# Shaping a nanobody against a PqqD family protein

The target is a small PqqD family protein from Thermosulfurimonas marina. Its binding site combines an exposed stretch of beta strands with a hydrophobic groove between the neighbouring helices. The binder is a 126-residue nanobody, numbered sequentially rather than by an antibody scheme.

Target sequence: MKLSRLAISDEGFVFDPETGNAYTVNETGLLVLKALREGKSPPEIAQALSEKYEISPGAALRDIEEFLEILRRYHLWEGKTDG

Starting nanobody: DVQLVESGGGLVQAGGSLRLSCAASGFTYDNYRDYWGRQAPGKGREWVSGITEDGKGTAYASSVKGRFTISRDNAKNTLYLQMNNLKPEDTALYYCVKVPLYGFIGIYYVDDFGYWGQGTQVTVSS

Co-folded model of the target and the binder:
């Protein structure tokens, strides 16, 4: 919901035009952010990351849940991270 | 110790040009995003432009797009902002920011995670 308003470049520059805040994401953060904006669930994203990187799906899911909590702190995410 | 030192500011007439520089020391050339920000009198900080570590990805605030160009010279550890067609509303303290890209899945709010220079004043007369 909040993610739809963000301007996200393929280079990982992220802008919130409502607040004027700027963020940057690394390569994996960009992949996760885009997948969340497409409506994919954290487990779906974790599986995709485990197929691309040397990380288990469980570890990837934990990292994604931490990422969502960061987004929530910046008021960029209103969905639940753990239920 | 890390340090960022901006230079190249000054007084310029509307329509003029300036080139800002930001010399960095104590940083590596990888795992950072470089930004220019500015702060006008009585206003909050605002983002101006960003550049990737390899210099090939750039982004600009809409207010400066088409007029400003960000670039970097990694051999000199220096970030640049070429400012053309300057307007009075561009008057501000301009500062460079380096944002580290740590971790596996990362998002970094520039204001929270950035190393900031002291700034260089740009004043555009009408």
């Amino acid at each position: 919901m909040k993610l739809s308003r963000l301007a996200i470049s393929d280079e990982g520059f992220v802008f919130d035009p409502e607040t004027g805040n700027a963020y940057t994401v690394n390569e994996t953060g960009l992949l996760v952010l885009k997948a969340l904006r497409e409506g994919k669930s954290p487990p779906e994203i974790a599986q995709a990351l485990s197929e691309k990187y040397e990380i288990s799906p469980g570890a990837a899911l934990r990292d994604i849940e931490e990422f969502l909590e960061i987004l929530r702190r910046y008021h960029l995410w209103e969905g639940k991270t753990d239920g | 110790d890390v340090q960022l030192v901006e230079s190249g500011g000054g007084l310029v007439q509307a329509g003029g040009s300036l080139r800002l520089s930001c010399a960095a020391s104590g940083f590596t050339y990888d795992n950072y995003r470089d930004y220019w920000g500015r702060q006008a009198p009585g206003k909050g900080r605002e983002w101006v432009s960003g550049i990737t570590e390899d210099g090939k990805g750039t982004a600009y605030a809409s207010s400066v797009k088409g007029r400003f160009t960000i670039s970097r010279d990694n051999a000199k550890n220096t970030l640049y902002l070429q400012m053309n067609n300057l307007k009075p509303e561009d008057t501000a303290l301009y500062y460079c920011v380096k944002v580290p890209l740590y971790g596996f899945i990362g998002i970094y709010y520039v204001d929270d995670f950035g190393y900031w220079g002291q700034g260089t004043q740009v004043t555009v007369s009408s």

Each step makes its swaps in the working design, the best so far, and is compared with it. All structures and binding changes come from computational predictions, not measurements.

## CDR1, CDR2 and the target's Phe13

Step 1 is Tyr35→Lys/Thr58→Met. The binder's Tyr35, in CDR1, rests on target Phe13 and Thr24, while Thr58 in CDR2 grazes Phe13. What this variant does to predicted binding is reduce it sharply. No reliable pose emerges, but a charged lysine may be a poor partner for an aromatic patch.

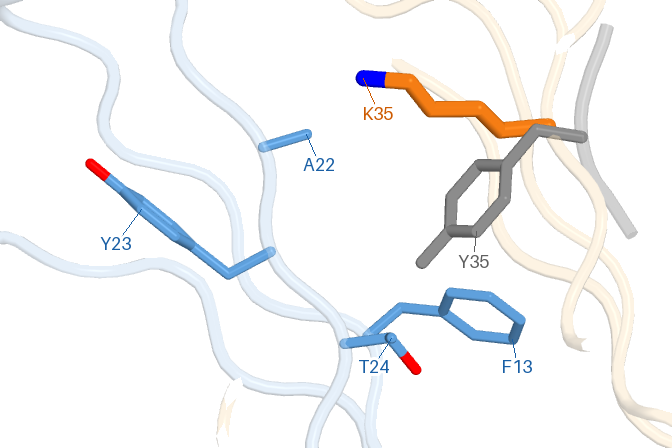
Tyr35→Lys near target Phe13 and Thr24, with the old side chain gray, the new one orange and target residues blue. Here and below, any dashes link polar atoms that lie close in one sampled model; the text follows the consensus of the predictions, so the two can differ.

Step 2 is Thr52→Tyr/Gly106→Asn. Thr52 in CDR2 contacts target Glu11 and Phe13, and Gly106 in CDR3 hydrogen-bonds through its backbone to target Asn26. Relative to the working design, the pair greatly weakens the modelled association. The placement becomes uncertain; both side chains grow, and either might crowd the interface.

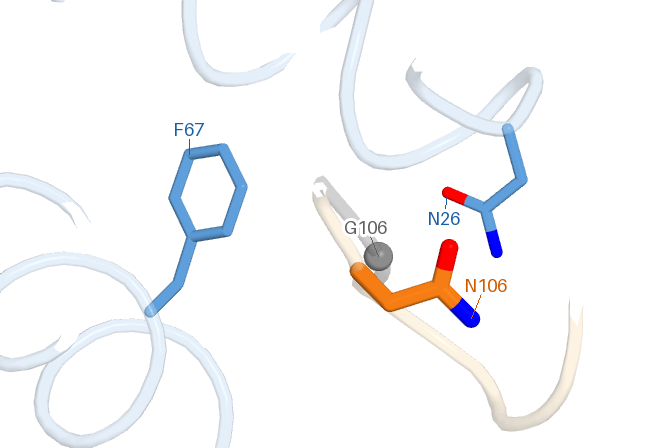
Gly106→Asn with target Asn26 and Phe67.

Step 3, Tyr35→Gln/Gly50→Phe, replaces the ring lying on target Phe13 and Thr24, along with a CDR2 glycine that just brushes Phe13. If these swaps are made, binding is predicted to be much poorer. No dependable complex forms, so perhaps a ring at 50 cannot stand in for one at 35.

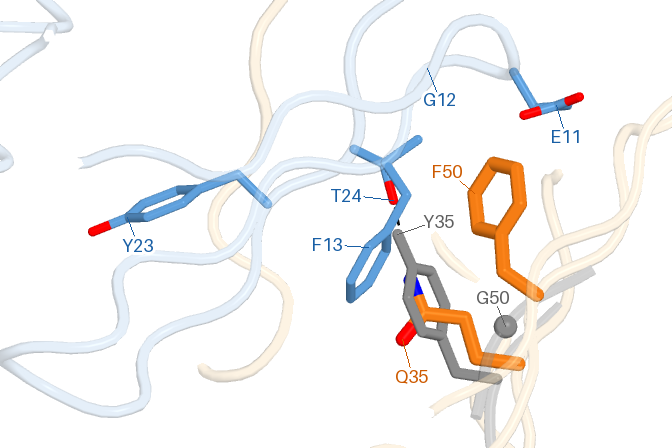
Tyr35→Gln/Gly50→Phe with target Glu11, Phe13 and Thr24.

Step 4, Gly50→Tyr/Thr52→Asn, alters the same glycine and the threonine against target Glu11 and Phe13. Under this variant, the computed interaction is disfavoured. Tyr50 contacts both residues and hydrogen-bonds to Glu11's backbone, but Asn52 hardly reaches the target, and the binder's Arg33 and Ala59 lose Phe13. The new ring seems to displace existing packing.

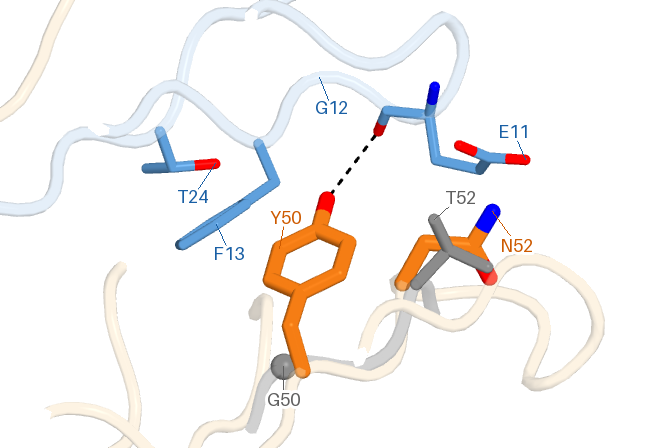
Gly50→Tyr/Thr52→Asn with target Glu11, Gly12 and Phe13.

Step 5 is Arg33→Asn/Glu53→Asp. Arg33 in CDR1 lies across target Phe13 and Thr24, hydrogen-bonding to Thr24 and the Glu11 backbone; Glu53 in CDR2 has no lasting contact. Here's the takeaway: predicted binding deteriorates badly. The pose is unresolved, and asparagine is probably too short to span what arginine does.

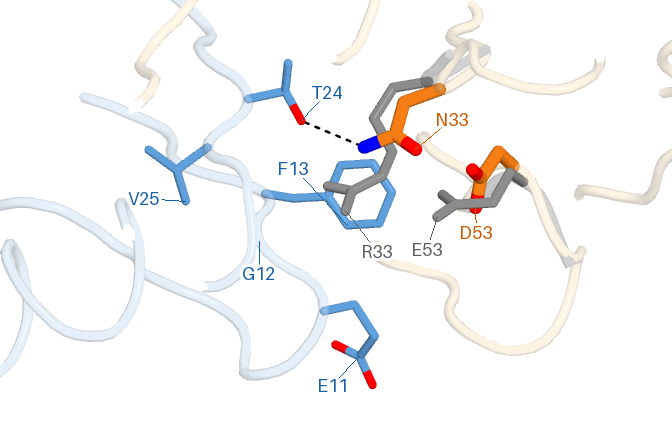
Arg33→Asn/Glu53→Asp with target Glu11, Phe13 and Thr24.

## The strand around Thr24 and its flanks

Step 6, Gly50→Arg/Tyr108→Asn, changes the glycine beside target Phe13 and a CDR3 tyrosine that leans on target Thr24 and pairs with its backbone. Predicted affinity turns out far lower. Without a trustworthy structure, crowding at 50 and lost packing at 108 both remain plausible.

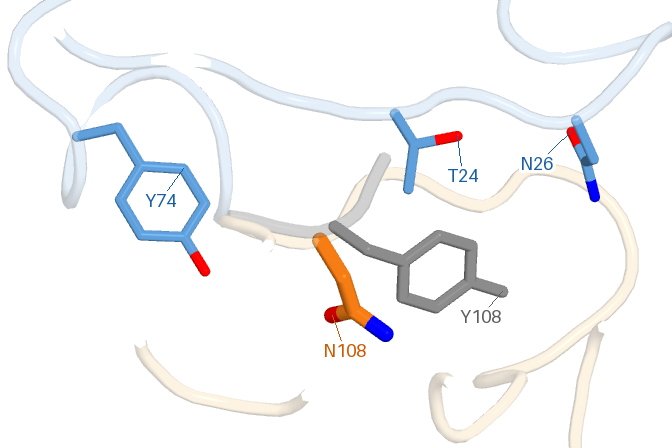
Tyr108→Asn with target Thr24, Asn26 and Tyr74.

Step 7 is Tyr35→Leu/Leu101→Pro. Both old residues touch target Thr24, Leu101 from CDR3, and Tyr35 also meets Phe13. The modelled effect is to reduce binding. Leu35 keeps only Phe13, Pro101 makes no steady contact, and the binder's Arg33 leaves Thr24 too. The binder's Tyr102 picks up Thr24, apparently without making up the loss.

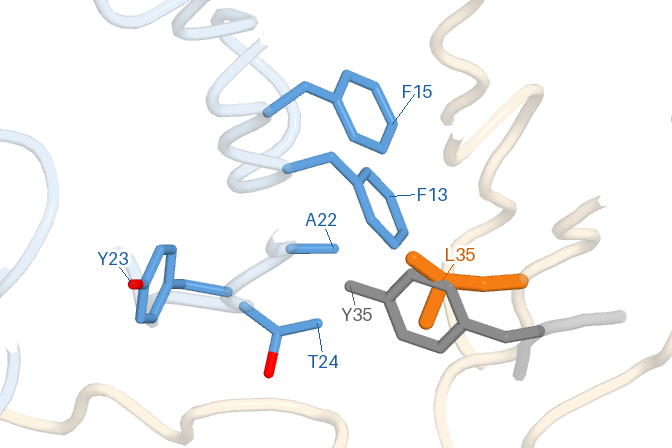
Tyr35→Leu with target Phe13, Ala22 and Thr24.

Step 8 is Ile51→Val/Asp112→Glu. Ile51 in CDR2 skims target Phe13, and Asp112 in CDR3 hydrogen-bonds to target Tyr74. Relative to the working design, the predicted association hardly changes. Val51 stays marginal, while Glu112 keeps the bond and adds a salt bridge to target Arg73, possibly too exposed to water to matter. Neither swap is kept.

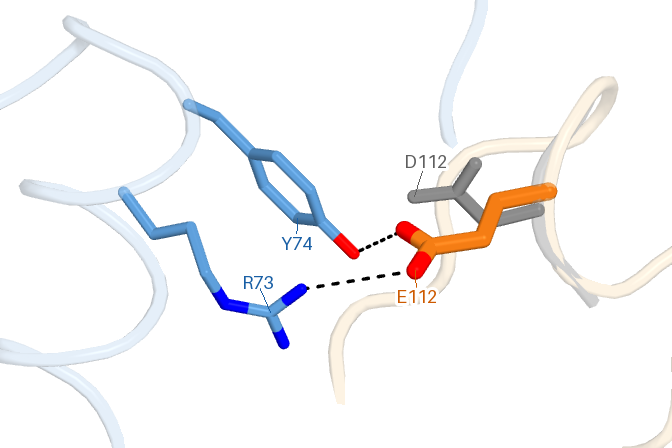
Asp112→Glu with target Arg73 and Tyr74.

Step 9, Arg33→Asn/Gly57→Ser, shortens the arginine bridging target Glu11, Phe13 and Thr24, and enlarges a CDR2 glycine in faint contact with Glu11 and Phe13. With these swaps, binding is expected to be much poorer. No convincing pose appears. Asn33 is shared with step 5, which casts suspicion on it without isolating it.

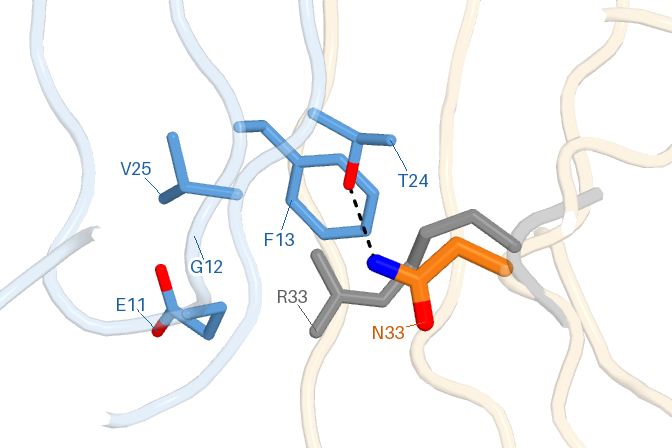
Arg33→Asn with target Glu11, Phe13 and Thr24.

Step 10 pairs that glycine with a CDR3 residue: Gly57→Asp/Phe104→Leu. Phe104 nestles against target Thr28, Tyr53 and Ile55, its backbone bonded to Asn26 and Thr28. Under this variant, the modelled interaction is strongly disfavoured, with no settled placement. Leucine may underfill the ring's space, or Asp57 may repel target Glu11.

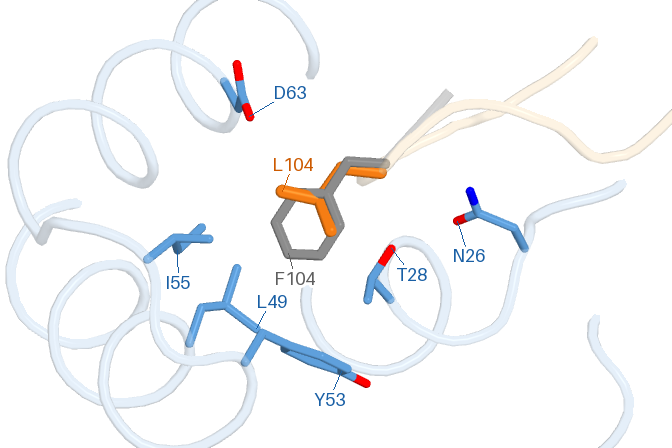
Phe104→Leu with target Thr28, Tyr53 and Ile55.

Step 11 is Arg33→Lys/Val110→Leu. Arg33 reaches target Glu11, Phe13 and Thr24, while Val110 in CDR3 pairs with target Ala22's backbone and contacts Ala22 and Tyr23. The takeaway is that predicted binding holds about steady. Lys33 bonds to the backbones of target Glu11 and Val25, and Leu110 preserves valine's contacts. A long, positive side chain seems sufficient at 33. The starting nanobody remains the working design.

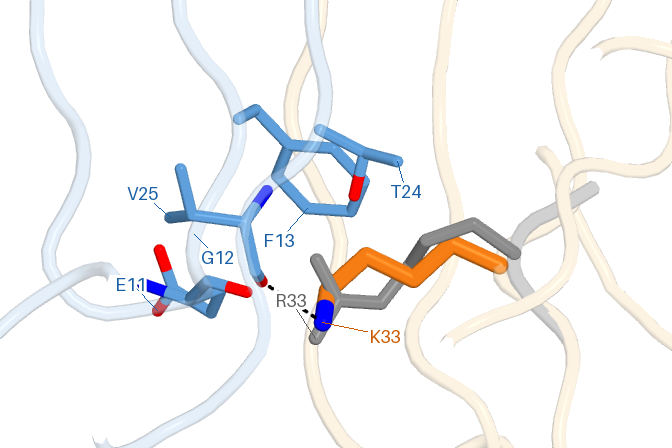
Arg33→Lys with target Glu11, Phe13 and Val25.

## CDR3 between strand and helices

Step 12 is Ile51→Arg/Gly106→Ile. Ile51 only grazes target Phe13, and Gly106 holds target Asn26 through backbone hydrogen bonds. Computed affinity turns out higher, and both swaps enter the working design. Ile106 gives up the backbone-to-backbone bond but keeps another and adds side-chain contact with Asn26. That packing may help, though the still peripheral Arg51 could contribute indirectly.

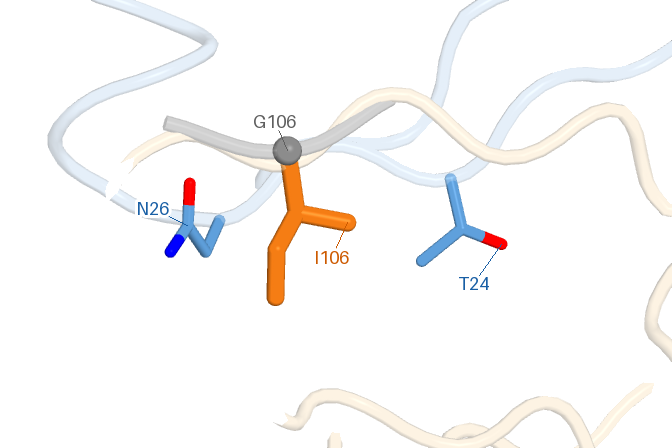
Gly106→Ile with target Thr24 and Asn26.

Step 13 is Ile105→Phe/Tyr109→Arg, both in CDR3. Ile105 sits among target Thr28, Val32, Asp63 and Phe67; Tyr109 lies on target Asn21, Tyr23 and Tyr74, hydrogen-bonding to Asn21. What this does to predicted binding is reduce it steeply. Arg109 keeps those neighbours without the Asn21 bond, but Phe105 leaves the pocket and merely brushes target Asn26. The ring is probably too large to enter.

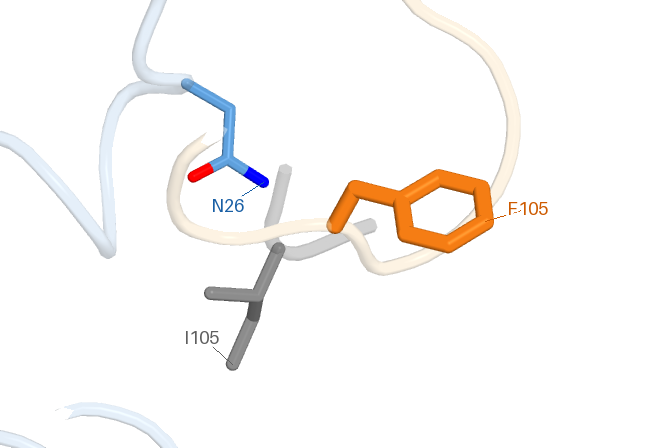
Ile105→Phe with target Asn26, the old binder laid onto the new pose.

Step 14 is Tyr108→Phe/Val110→Tyr. These residues pair backbone to backbone with target Thr24 and Ala22 respectively, and Val110 also contacts Ala22 and Tyr23. Relative to the working design, the modelled association weakens drastically. There is no clear pose to inspect, but tyrosine's bulk at 110 is a likelier cause than the missing hydroxyl at 108.

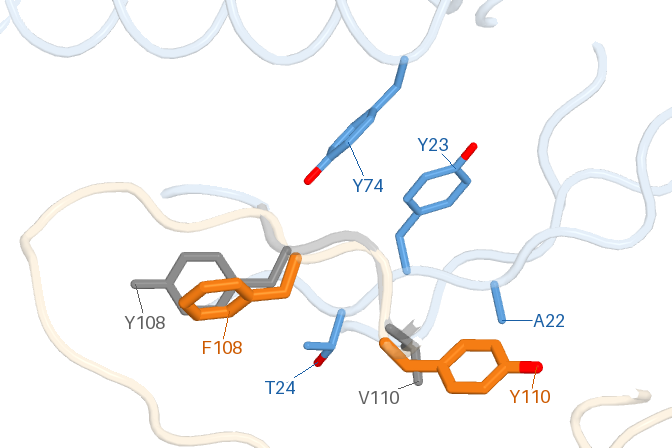
Tyr108→Phe/Val110→Tyr with target Ala22, Tyr23 and Thr24.

Step 15 is Ile107→Met/Val110→Leu. Ile107 in CDR3 fills the groove lined by target Tyr23, Val25, Phe67, Ile70 and Leu71, and Val110 sits on Ala22 and Tyr23. If both are swapped, binding is predicted to be poorer. Met107 loses target Ile70, whereas Leu110 retains its contacts and adds Thr24. Since Leu110 appeared in the neutral step 11, flexible methionine is the stronger suspect.

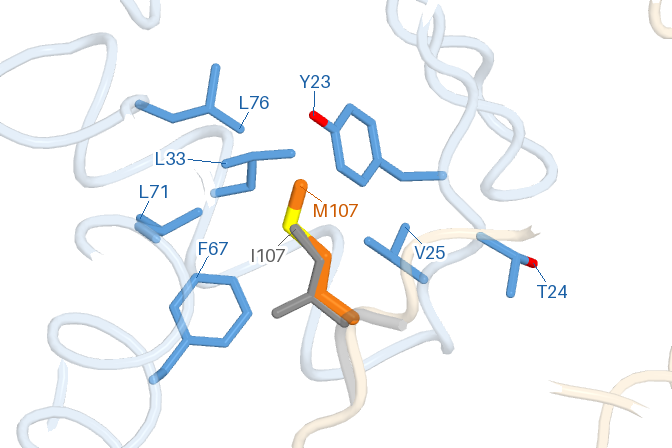
Ile107→Met with target Tyr23, Val25, Phe67 and Leu71.

Step 16, Arg51→Gly/Val110→Ile, changes the arginine at the fringe of target Phe13 and the valine on Ala22 and Tyr23. Under this variant, the computed interaction is disfavoured. Both positions keep their contacts, so these don't explain the drop. The binder's Arg33 does lose bonds to the target's Gly12 and Val25 backbones, perhaps because glycine loosens the neighbouring framework.

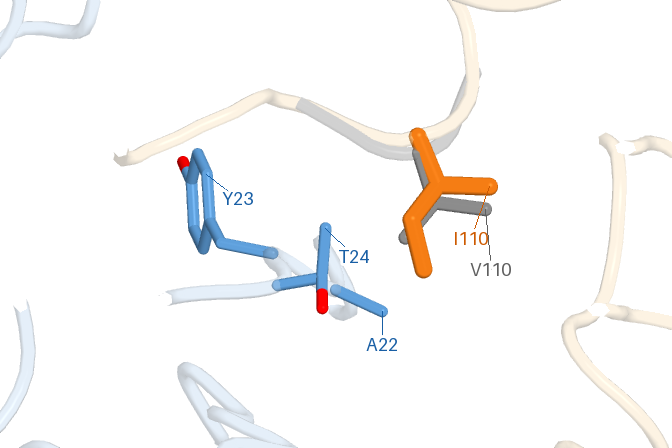
Val110→Ile with target Ala22, Tyr23 and Thr24.

Step 17 is Arg51→Tyr/Tyr109→Pro. Arg51 scarcely meets target Phe13, while Tyr109 hydrogen-bonds to target Asn21 and rests on Tyr23 and Tyr74. Here's the takeaway: predicted binding improves, and the working design takes both swaps. Tyr51 remains peripheral. Pro109 drops Asn21 but gains target Ile70 alongside the two tyrosines. Proline may suit this hydrophobic ledge and stiffen the loop, though its share cannot be separated from Tyr51's.

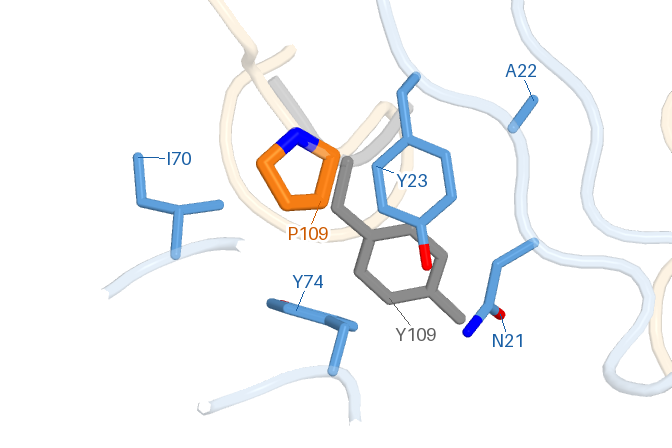
Tyr109→Pro with target Asn21, Tyr23, Ile70 and Tyr74.

Step 18 is Gly50→Val/Ile107→Phe. Gly50 brushes target Phe13, and Ile107 now contacts target Tyr23, Val25, Phe67 and Ile70. Modelled affinity turns out much lower. Val50 meets Phe13, and Phe107 additionally reaches target Leu33, Leu71 and Leu76. However, the binder's Arg33 loses target Gly12 and Phe13, and its Arg45 loses a bond to target Gly20. The added bulk may pry the interface apart elsewhere.

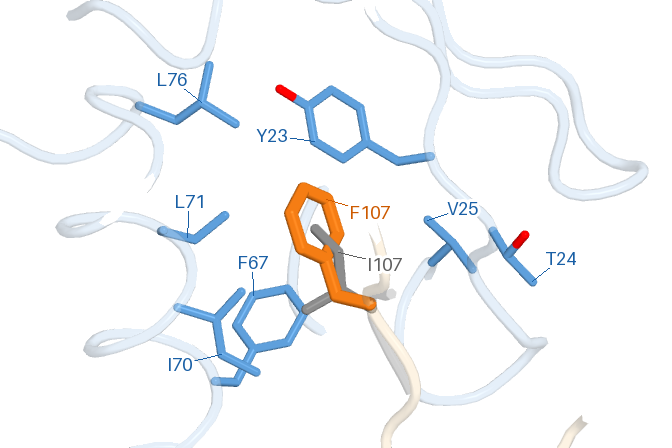
Gly50→Val/Ile107→Phe, showing position 107 with target Tyr23, Phe67, Leu71 and Leu76.

## The whole interface

The best design comes from step 17 and carries Ile51→Tyr/Gly106→Ile/Tyr109→Pro relative to the start. It is predicted to bind far better than the starting nanobody, with moderate confidence in the modelled interface.

Final nanobody: DVQLVESGGGLVQAGGSLRLSCAASGFTYDNYRDYWGRQAPGKGREWVSGYTEDGKGTAYASSVKGRFTISRDNAKNTLYLQMNNLKPEDTALYYCVKVPLYGFIIIYPVDDFGYWGQGTQVTVSS

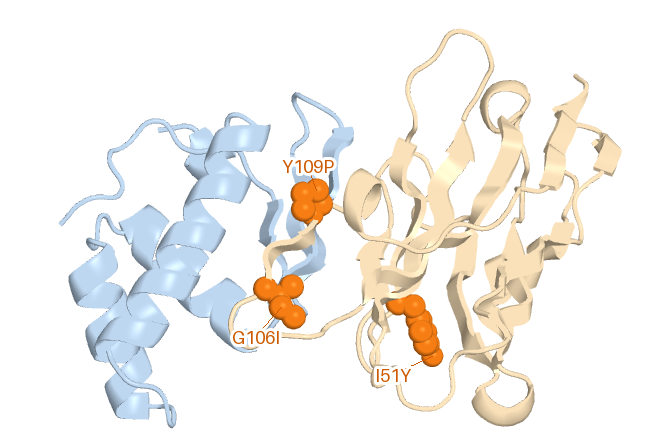
The final complex, with the target pale blue, the binder pale orange and side chains that differ from the start as orange spheres.

Because the swaps came in pairs, single-position preferences are inferences. The predictions favour a CDR3 that pairs with the target's strand through the backbones of binder positions 108 and 110 while setting branched hydrophobic side chains, Ile105 and Ile107, against the helices. Around these, they favour an aromatic Phe104, Ile106 on target Asn26, a compact Pro109 beside target Tyr23 and Tyr74, valine at 110 and an acidic residue at 112.

Near target Phe13, they favour a long, positive side chain at binder position 33, tyrosine at 35, threonine at 52 and glycine at 50 and 57. They disfavour shortening 33, stripping contacts from target Thr24, adding bulk at 50, and putting rings at 105, 107 or 110, even where a larger residue touches more of the target.